# A minibinder against adenylate kinase

The target was adenylate kinase from Bacteroidota, possibly a single domain of it.

Target sequence: MLNIIVAGPPGSGKGTLAKTLAEKYDLIHFSTGDMLRKEVEQKTPLGQKVAPILERGDLVSDNIVISMISSSLDEHPQMHGFLFDGFPRTQAQAEALDRLLEDKGEPLNLMILLNLSDDVCAARILRRGTLENRSDDTDISKVKHRLTTYHTLTKPIVDHYKKQDKFVAVDSSQTPEHTFNQVKQCLNQIL

Starting binder, 64 residues: QILEEIRRAMMRLMAFTRQAAAALGPGASDDEIDFAIESSPDPEVIEAYRELEELIQEYFRQLQ

In silico complex, binder last:
């Protein structure tokens, strides 16, 4: 069983890495937004409960997110674990996730952080935003704000898993294949 | 002034970004296009990307 967190700044290639790892290791790719949208589309009891919250643009409560994780573990016993993408986002969420996984006998194995310098992140965001004509992604001051918010929110999560010796940072400045190979080497050392 | 310089550098780089996307073909990911620009051997792309990156670094330094 393999339960991992993938984190990284905007523009770091986190989405590509997450997809590749989930396929390679047969992991449930847990993306809070994608999972909630799937529940709504499938008209599950949870989907019906969260649909009005999402229509308003509100955030779903931590208890709902933890409940989704618990249900997914129970519904997919054939999968080899989880890849968490965009969760946890607070220390309280990290502690709740740890407790849930420990109670299931399937503890978190590793948090993987994609390292990319702020200036490279910003250059990528600006370039993509201009190509797709997205005004928020063409304003360097808004891009700087997104990067600052990312670092502020991510630091407590990193500190939380560092204390457990469950943390690694990898270079994401090169090809997606290079990033994946670094992660594969780290996973080989703990599997 | 530095914001306008960043905007102009970004627009200069856009032509190269479109060329890289076209050369990689339909279905190229954002990550593949990003790497193609950042690792380009073309002196014009190298200069355009370096200029943008340096301006961003200077802007971020001014905010500290």
């Amino acid at each position: 069983m393999l339960n991992i967190i993938v984190a990284g700044p905007p523009g770091s290639g986190k989405g590509t890495l997450a997809k590749t790892l989930a396929e390679k290791y047969d992991l449930i790719h847990f993306s809070t937004g994608d999972m909630l949208r799937k529940e709504v589309e499938q008209k599950t009891p949870l989907g019906q409960k969260v649909a009005p919250i999402l229509e308003r643009g509100d955030l779903v409560s931590d208890n709902i997110v933890i409940s989704m994780i618990s249900s997914s573990l129970d519904e997919h016993p054939q999968m080899h674990g989880f890849l968490f993408d965009g969760f946890p986002r607070t220390q309280a969420q990290a502690e709740a996730l740890d407790r849930l996984l420990e109670d299931k006998g399937e503890p978190l194995n590793l948090m993987i952080l994609l390292n990319l310098s702020d200036d490279v992140c910003a250059a990528r965001i600006l370039r993509r935003g201009t190509l797709e004509n997205r005004s928020d992604d063409t304003d360097i001051s808004k891009v700087k704000h997104r990067l600052t918010t990312y670092h502020t929110l991510t630091k407590p999560i990193v500190d939380h898993y560092k204390k457990q010796d469950k943390f690694v940072a990898v270079d994401s400045s090169q090809t997606p294949e290079h990033t994946f190979n670094q992660v594969k080497q780290c996973l080989n050392q703990i599997l | 002034q530095i914001l306008e310089e960043i905007r102009r550098a970004m627009m200069r780089l856009m032509a190269f970004t479109r060329q890289a996307a076209a050369a990689l073909g339909p279905g190229a990911s954002d990550d593949e296009i990003d790497f193609a620009i950042e690792s380009s051997p073309d002196p014009e792309v190298i200069e355009a990307y370096r200029e943008l990156e340096e301006l961003i670094q200077e802007y971020f330094r001014q905010l500290q």

All structures and outcomes described here came from computation, and none was measured in an experiment.

## Met10→Leu

Changing Met10 to Leu in the binder's first helix was predicted to boost binding. Methionine had rested against the target's Leu126 and Thr130, whereas leucine met Leu126 and Arg127. Leucine is similarly hydrophobic but less flexible, so it may have settled against this helix at a lower cost. The variant became the running best.

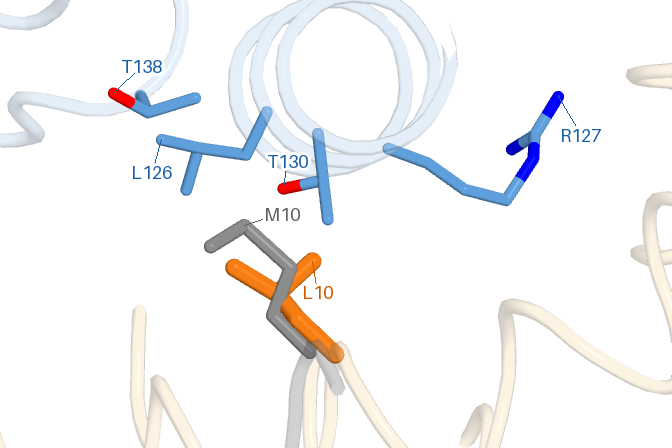
Met10→Leu, with the old side chain in gray, the new one in orange, and target residues Leu126, Arg127, Thr130 and Thr138 in blue. Only one of the repeated predictions is pictured each time, with dashes for its possible hydrogen bonds; some don't hold up in repeat predictions, and the text doesn't count them.

## Phe60→Tyr

Phe60→Tyr, in the third helix, ranked far lower and was discarded. Phenylalanine had lain among the target's Asp118, Ala122, Ile140 and Lys144. The variant could not be placed reliably on the target, so its contacts offered no explanation, although an added hydroxyl can be hard to accommodate in a snug site.

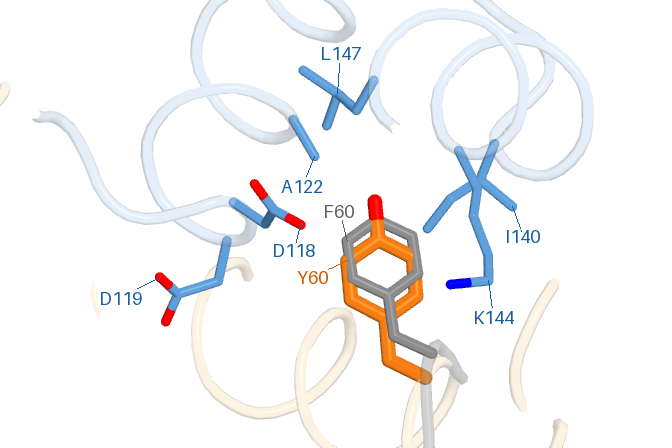
Phe60→Tyr near target residues Asp118, Ala122, Ile140 and Lys144.

## Met14→Lys

With Met14→Lys in the first helix, predicted affinity increased. Lysine touched the same target residues as methionine, Thr130 and Leu131, while binder residues Ile6, Leu10 and Thr17 picked up contacts with the target's Ile140, Thr130 and Leu131, respectively. Lysine's carbon chain could plausibly preserve the packing while its charged tip faced water. The change was carried forward.

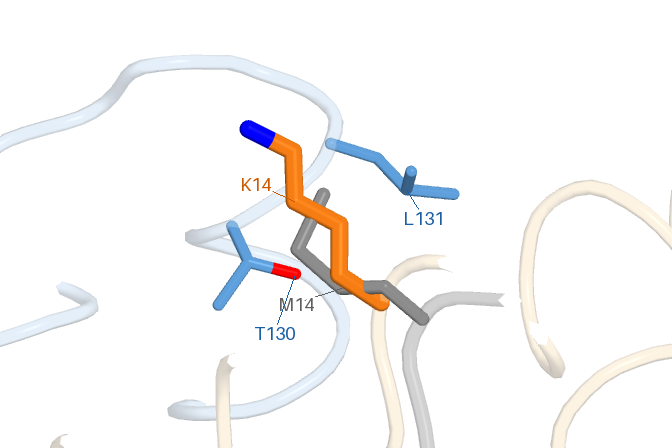
Met14→Lys beside target residues Thr130 and Leu131.

## Ile56→Val + Tyr59→Phe

Computed binding went down when Ile56→Val + Tyr59→Phe were made together in the third helix, and neither was kept. Isoleucine had spanned the target's Asp119, Ala122, Ala123, Leu126 and Ile140, but the shorter valine reached only Asp119 and Ile140. The ring at binder position 59 stayed against Ile140. The lost packing pointed toward valine, though the two changes were not tested separately.

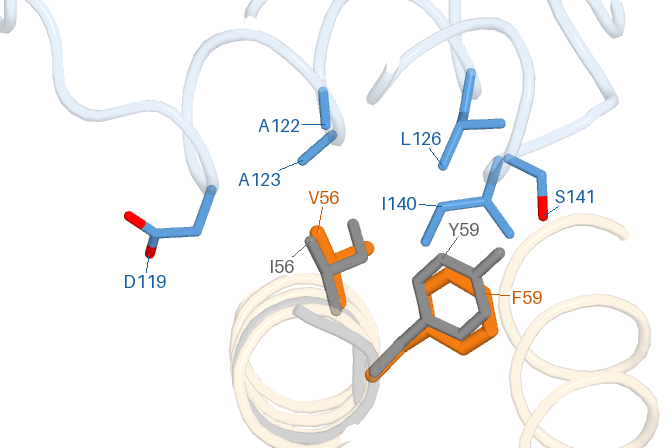
Ile56→Val + Tyr59→Phe with target residues Asp119, Ala122, Ala123, Leu126 and Ile140.

## Glu38→Met

Glu38→Met, in the second helix, was predicted to diminish binding. Glutamate had formed a salt bridge with the target's Arg124, while methionine merely grazed Arg124, Ser173 and Gln174. Among other shifts, the binder's Phe35 traded target Gln174 for Pro176. Weak nonpolar contact was probably a poor substitute for a charge pair, and Glu38 stayed.

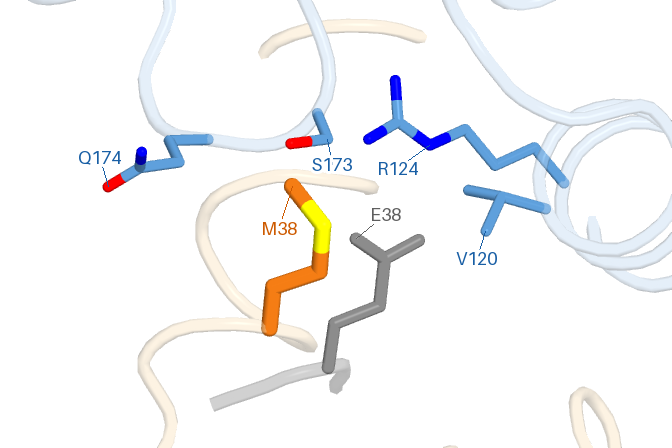
Glu38→Met near target residues Val120, Arg124, Ser173 and Gln174.

## Leu52→Val

The Leu52→Val variant ranked much lower than the running best and was dropped. From the third helix, leucine had covered the target's Ala123, which valine scarcely reached. The binder's Asp30 also lost its salt bridge to target Arg128. Because alanine projects so little, its partner probably had to supply the reach, and valine's lower helix propensity may have added to the cost.

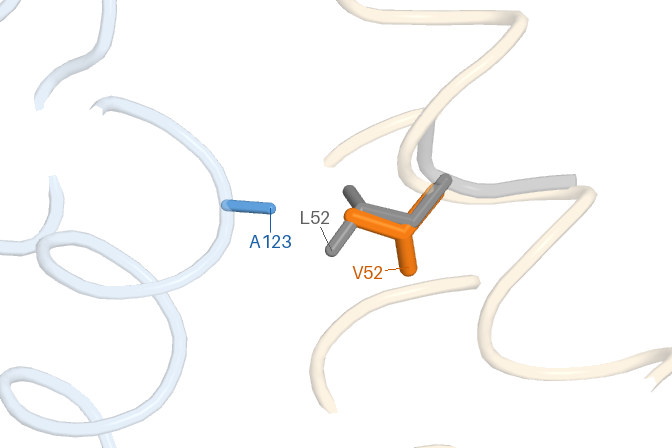
Leu52→Val opposite target residue Ala123.

## Glu53→Tyr

Glu53→Tyr, in the third helix, was predicted to be tolerated, with essentially no change in rank. Glutamate had sat close to the target's Asp119, another negative charge. Tyrosine removed that pairing and lay against both Asp119 and Val120. The contacts did not explain why this brought no gain, and the running best was retained.

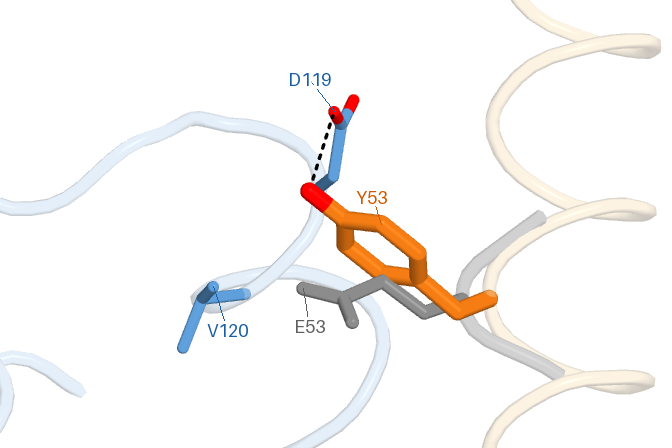
Glu53→Tyr beside target residues Asp119 and Val120.

## Glu32→His

Predicted affinity increased with Glu32→His in the second helix. Glutamate had made no lasting contact with the target. Histidine leaned against the target's Pro176 and Glu177 and hydrogen-bonded to the latter. A ring able to donate a hydrogen bond presumably suited this acidic spot, enough to outweigh some lost contacts along the binder's first helix. This variant became the running best.

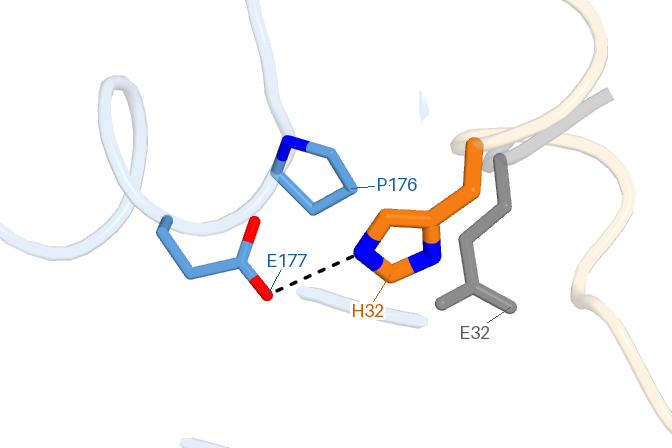
Glu32→His beside target residues Pro176 and Glu177.

## Leu10→Phe + Phe60→Ser

The pair Leu10→Phe + Phe60→Ser was predicted to be severely damaging and was rejected. Leucine had contacted the target's Leu126, Arg127 and Thr130, and Phe60 had occupied the site between Ala122, Ile140 and Lys144. No dependable binding arrangement emerged for the variant. Crowding at binder position 10, a cavity at position 60, or both could have been responsible.

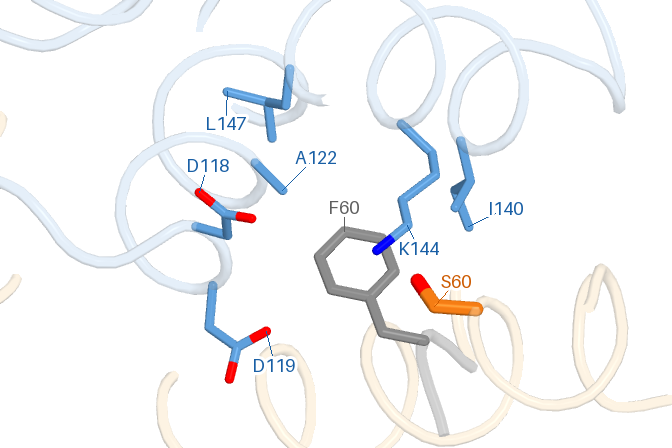
Phe60→Ser near target residues Asp118, Ala122, Ile140 and Lys144.

## Leu3→Lys

Leu3→Lys, near the start of the first helix, left computed binding about the same. Leucine had only brushed the target's Ile140, and lysine made fuller contact with it. The binder's Ile6 and Thr17 also regained contact with target Ile140 and Arg127, respectively. This peripheral position seemed to matter little, and the change was not adopted.

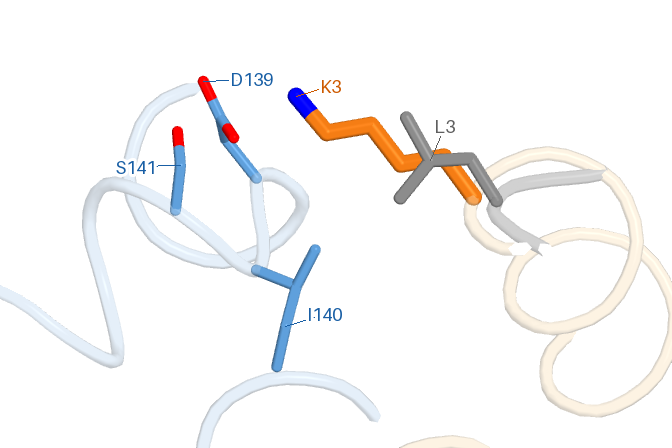
Leu3→Lys near target residues Asp139, Ile140 and Ser141.

## Glu38→Met with His32 present

Made in the His32 design, Glu38→Met ranked lower and was set aside. This time methionine rested against the target's Val120, but the salt bridge to Arg124 was again lost. Even with a hydrophobic partner, methionine apparently could not replace what the carboxylate had provided.

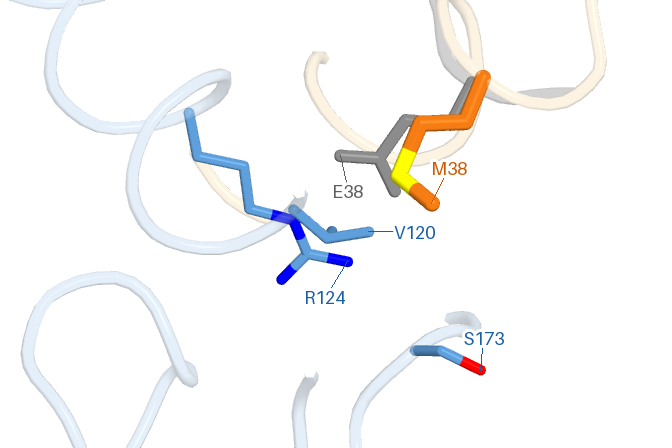
Glu38→Met with target residues Val120, Arg124 and Ser173.

## Asp34→Pro + Tyr59→His

Computed binding went down sharply with Asp34→Pro + Tyr59→His, so both were discarded. In the second helix, Asp34 had formed salt bridges with the target's Arg124, Arg127 and Arg128. Proline touched only Arg124, and it lacks the backbone NH that helps hold a helix together. His59 preserved tyrosine's contact with target Ile140. Proline was the likelier cause, but this variant could not separate the two changes.

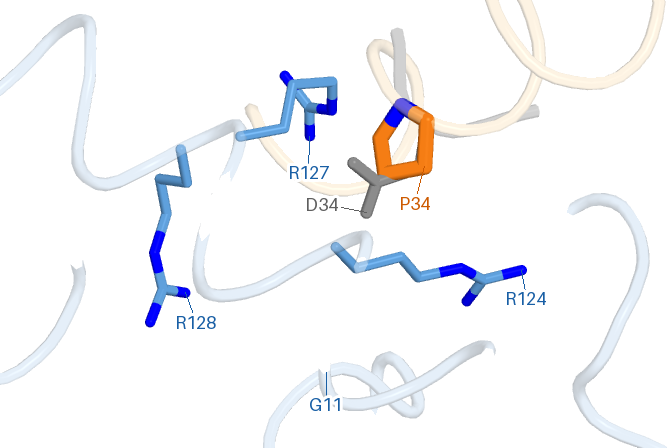
Asp34→Pro facing target residues Arg124, Arg127 and Arg128.

## Asp34→Tyr

On its own, Asp34→Tyr was predicted to diminish binding greatly, and aspartate was kept. Tyrosine lay against the target's Arg124 and formed hydrogen bonds to its backbone and to Arg128, but the salt bridges were gone. Both replacements at this binder position had removed the negative charge, suggesting that the arginine cluster needed a compact acid more than neutral hydrogen bonds.

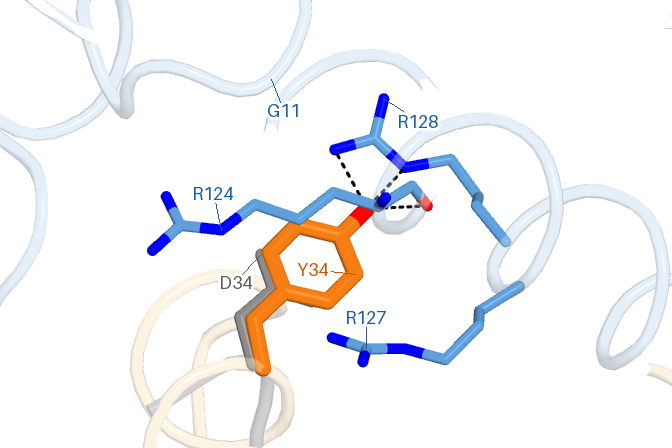
Asp34→Tyr among target residues Arg124, Arg127 and Arg128.

## Phe60→Tyr with Lys14 and His32 present

Phe60→Tyr ranked far below this running best too, and was not retained. Here the variant could be placed on the target: tyrosine still met Ile140 and Lys144 but had lost Asp118 and Ala122. The hydroxyl may have kept the ring from seating fully, which would also fit the earlier result for this change.

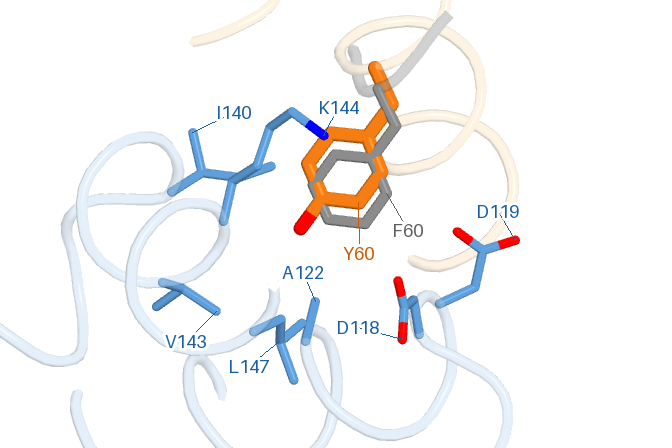
Phe60→Tyr with target residues Asp118, Ala122, Ile140, Lys144 and Leu147.

## Asp31→Glu + Glu53→Arg

Together, Asp31→Glu + Glu53→Arg were predicted to be advantageous, and both were carried forward. In the second helix, Glu31 kept aspartate's hydrogen bond to the target's Thr16 and its contact with Pro176, reached Gly13, and gave up a salt bridge to Arg128. In the third helix, Arg53 replaced the like-charge pairing with target Asp119 by a salt bridge, and also touched Val120. The binder's Lys14 gained a hydrogen bond to the backbone of target Thr130.

The charge reversal was an appealing explanation, since neutral tyrosine at position 53 had brought no gain. However, neither change was tested alone, so the credit belonged to the pair.

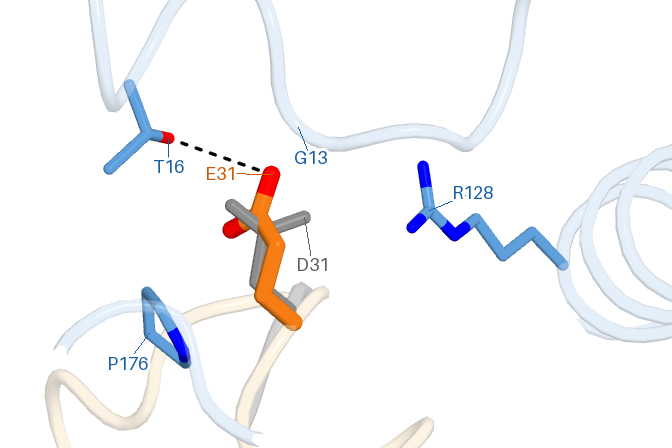
Asp31→Glu near target residues Gly13, Thr16, Arg128 and Pro176.

## Glu38→Met with Glu31 and Arg53 present

Predicted affinity decreased when Glu38→Met was made in this design, so glutamate remained. Methionine left the target's Arg124 and lay against Ser173, while the binder's Lys14 and Thr17 lost their hydrogen bonds to target Thr130 and Arg127. Methionine had found different neighbors in each background but always forfeited the Arg124 salt bridge, making that loss the likeliest common cause.

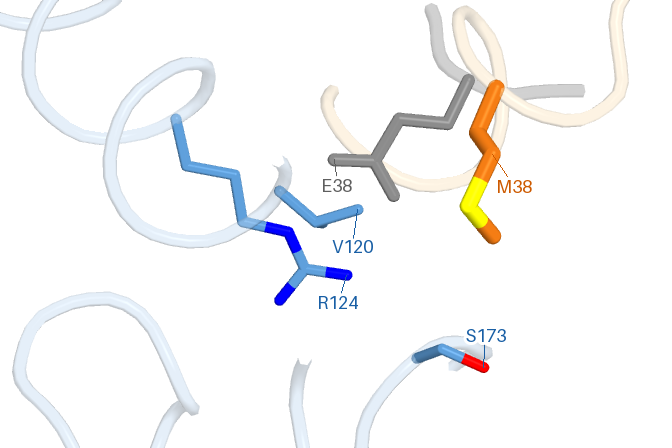
Glu38→Met alongside target residues Val120, Arg124 and Ser173.

## Ile33→Asp

Ile33→Asp, in the second helix, was predicted to be highly damaging and was not adopted. Isoleucine had made only glancing contact with the target's Arg127, and aspartate formed a salt bridge with it. However, the binder's neighboring Asp34 lost its bridge to target Arg124, and Leu10 and Lys14 lost interactions with Thr130. The extra acid may have disturbed an existing charge network, or isoleucine may have been supporting the binder's own fold.

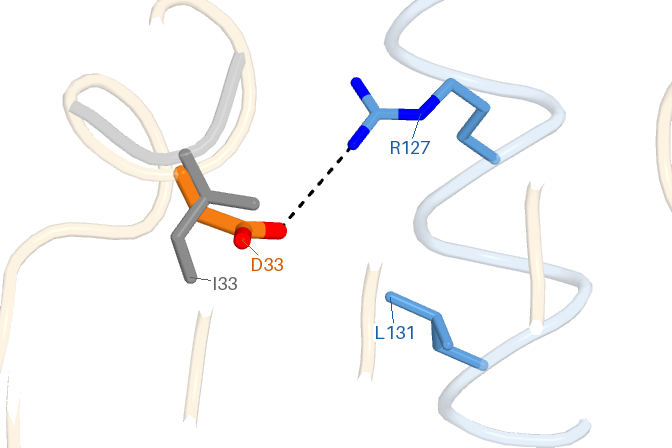
Ile33→Asp near target residues Arg127 and Leu131.

## What this target wants from a binder

The best design combined Met10→Leu + Met14→Lys + Asp31→Glu + Glu32→His + Glu53→Arg. It ranked far higher than the starting binder, and its interface was predicted with confidence.

Final sequence: QILEEIRRALMRLKAFTRQAAAALGPGASDEHIDFAIESSPDPEVIEAYRELRELIQEYFRQLQ

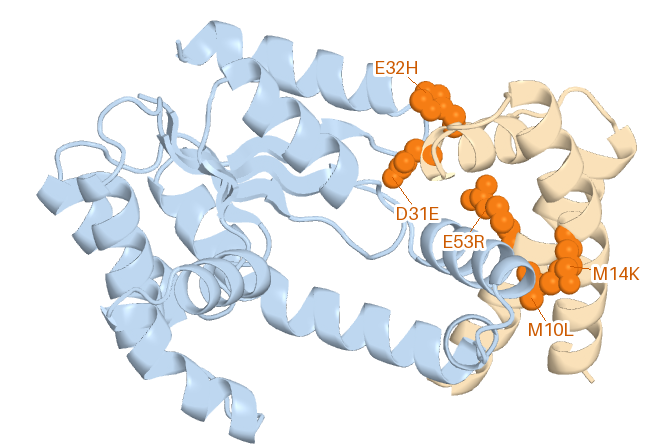
The final complex, with the target in pale blue, the binder in pale orange, and side chains that differ from the start as orange spheres.

The predictions favored acids on the binder's second helix facing the target's arginines: Asp34 against Arg124, Arg127 and Arg128, and Glu38 against Arg124. Nearby, His32 suited the target's Pro176 and Glu177, and Glu31 hydrogen-bonded to Thr16.

On the third helix, they favored nonpolar side chains with enough reach: Leu52 over the target's Ala123, Ile56 across Ala122, Ala123, Leu126 and Ile140, and Phe60 between Ala122, Ile140, Lys144 and Leu147. Arg53, introduced together with Glu31, complemented the target's Asp119. On the first helix, Leu10 and Lys14 were preferred to methionines along the target's Leu126 and Thr130, while binder position 3 accepted either leucine or lysine.

The predictions argued against removing the charge at binder position 34 or 38, shortening Leu52, adding a hydroxyl to Phe60, or putting an acid in place of Ile33. Shortening Ile56 was also suspect, though it was tried only in a pair. New hydrogen bonds or salt bridges were not enough when they came at the expense of the established charge network.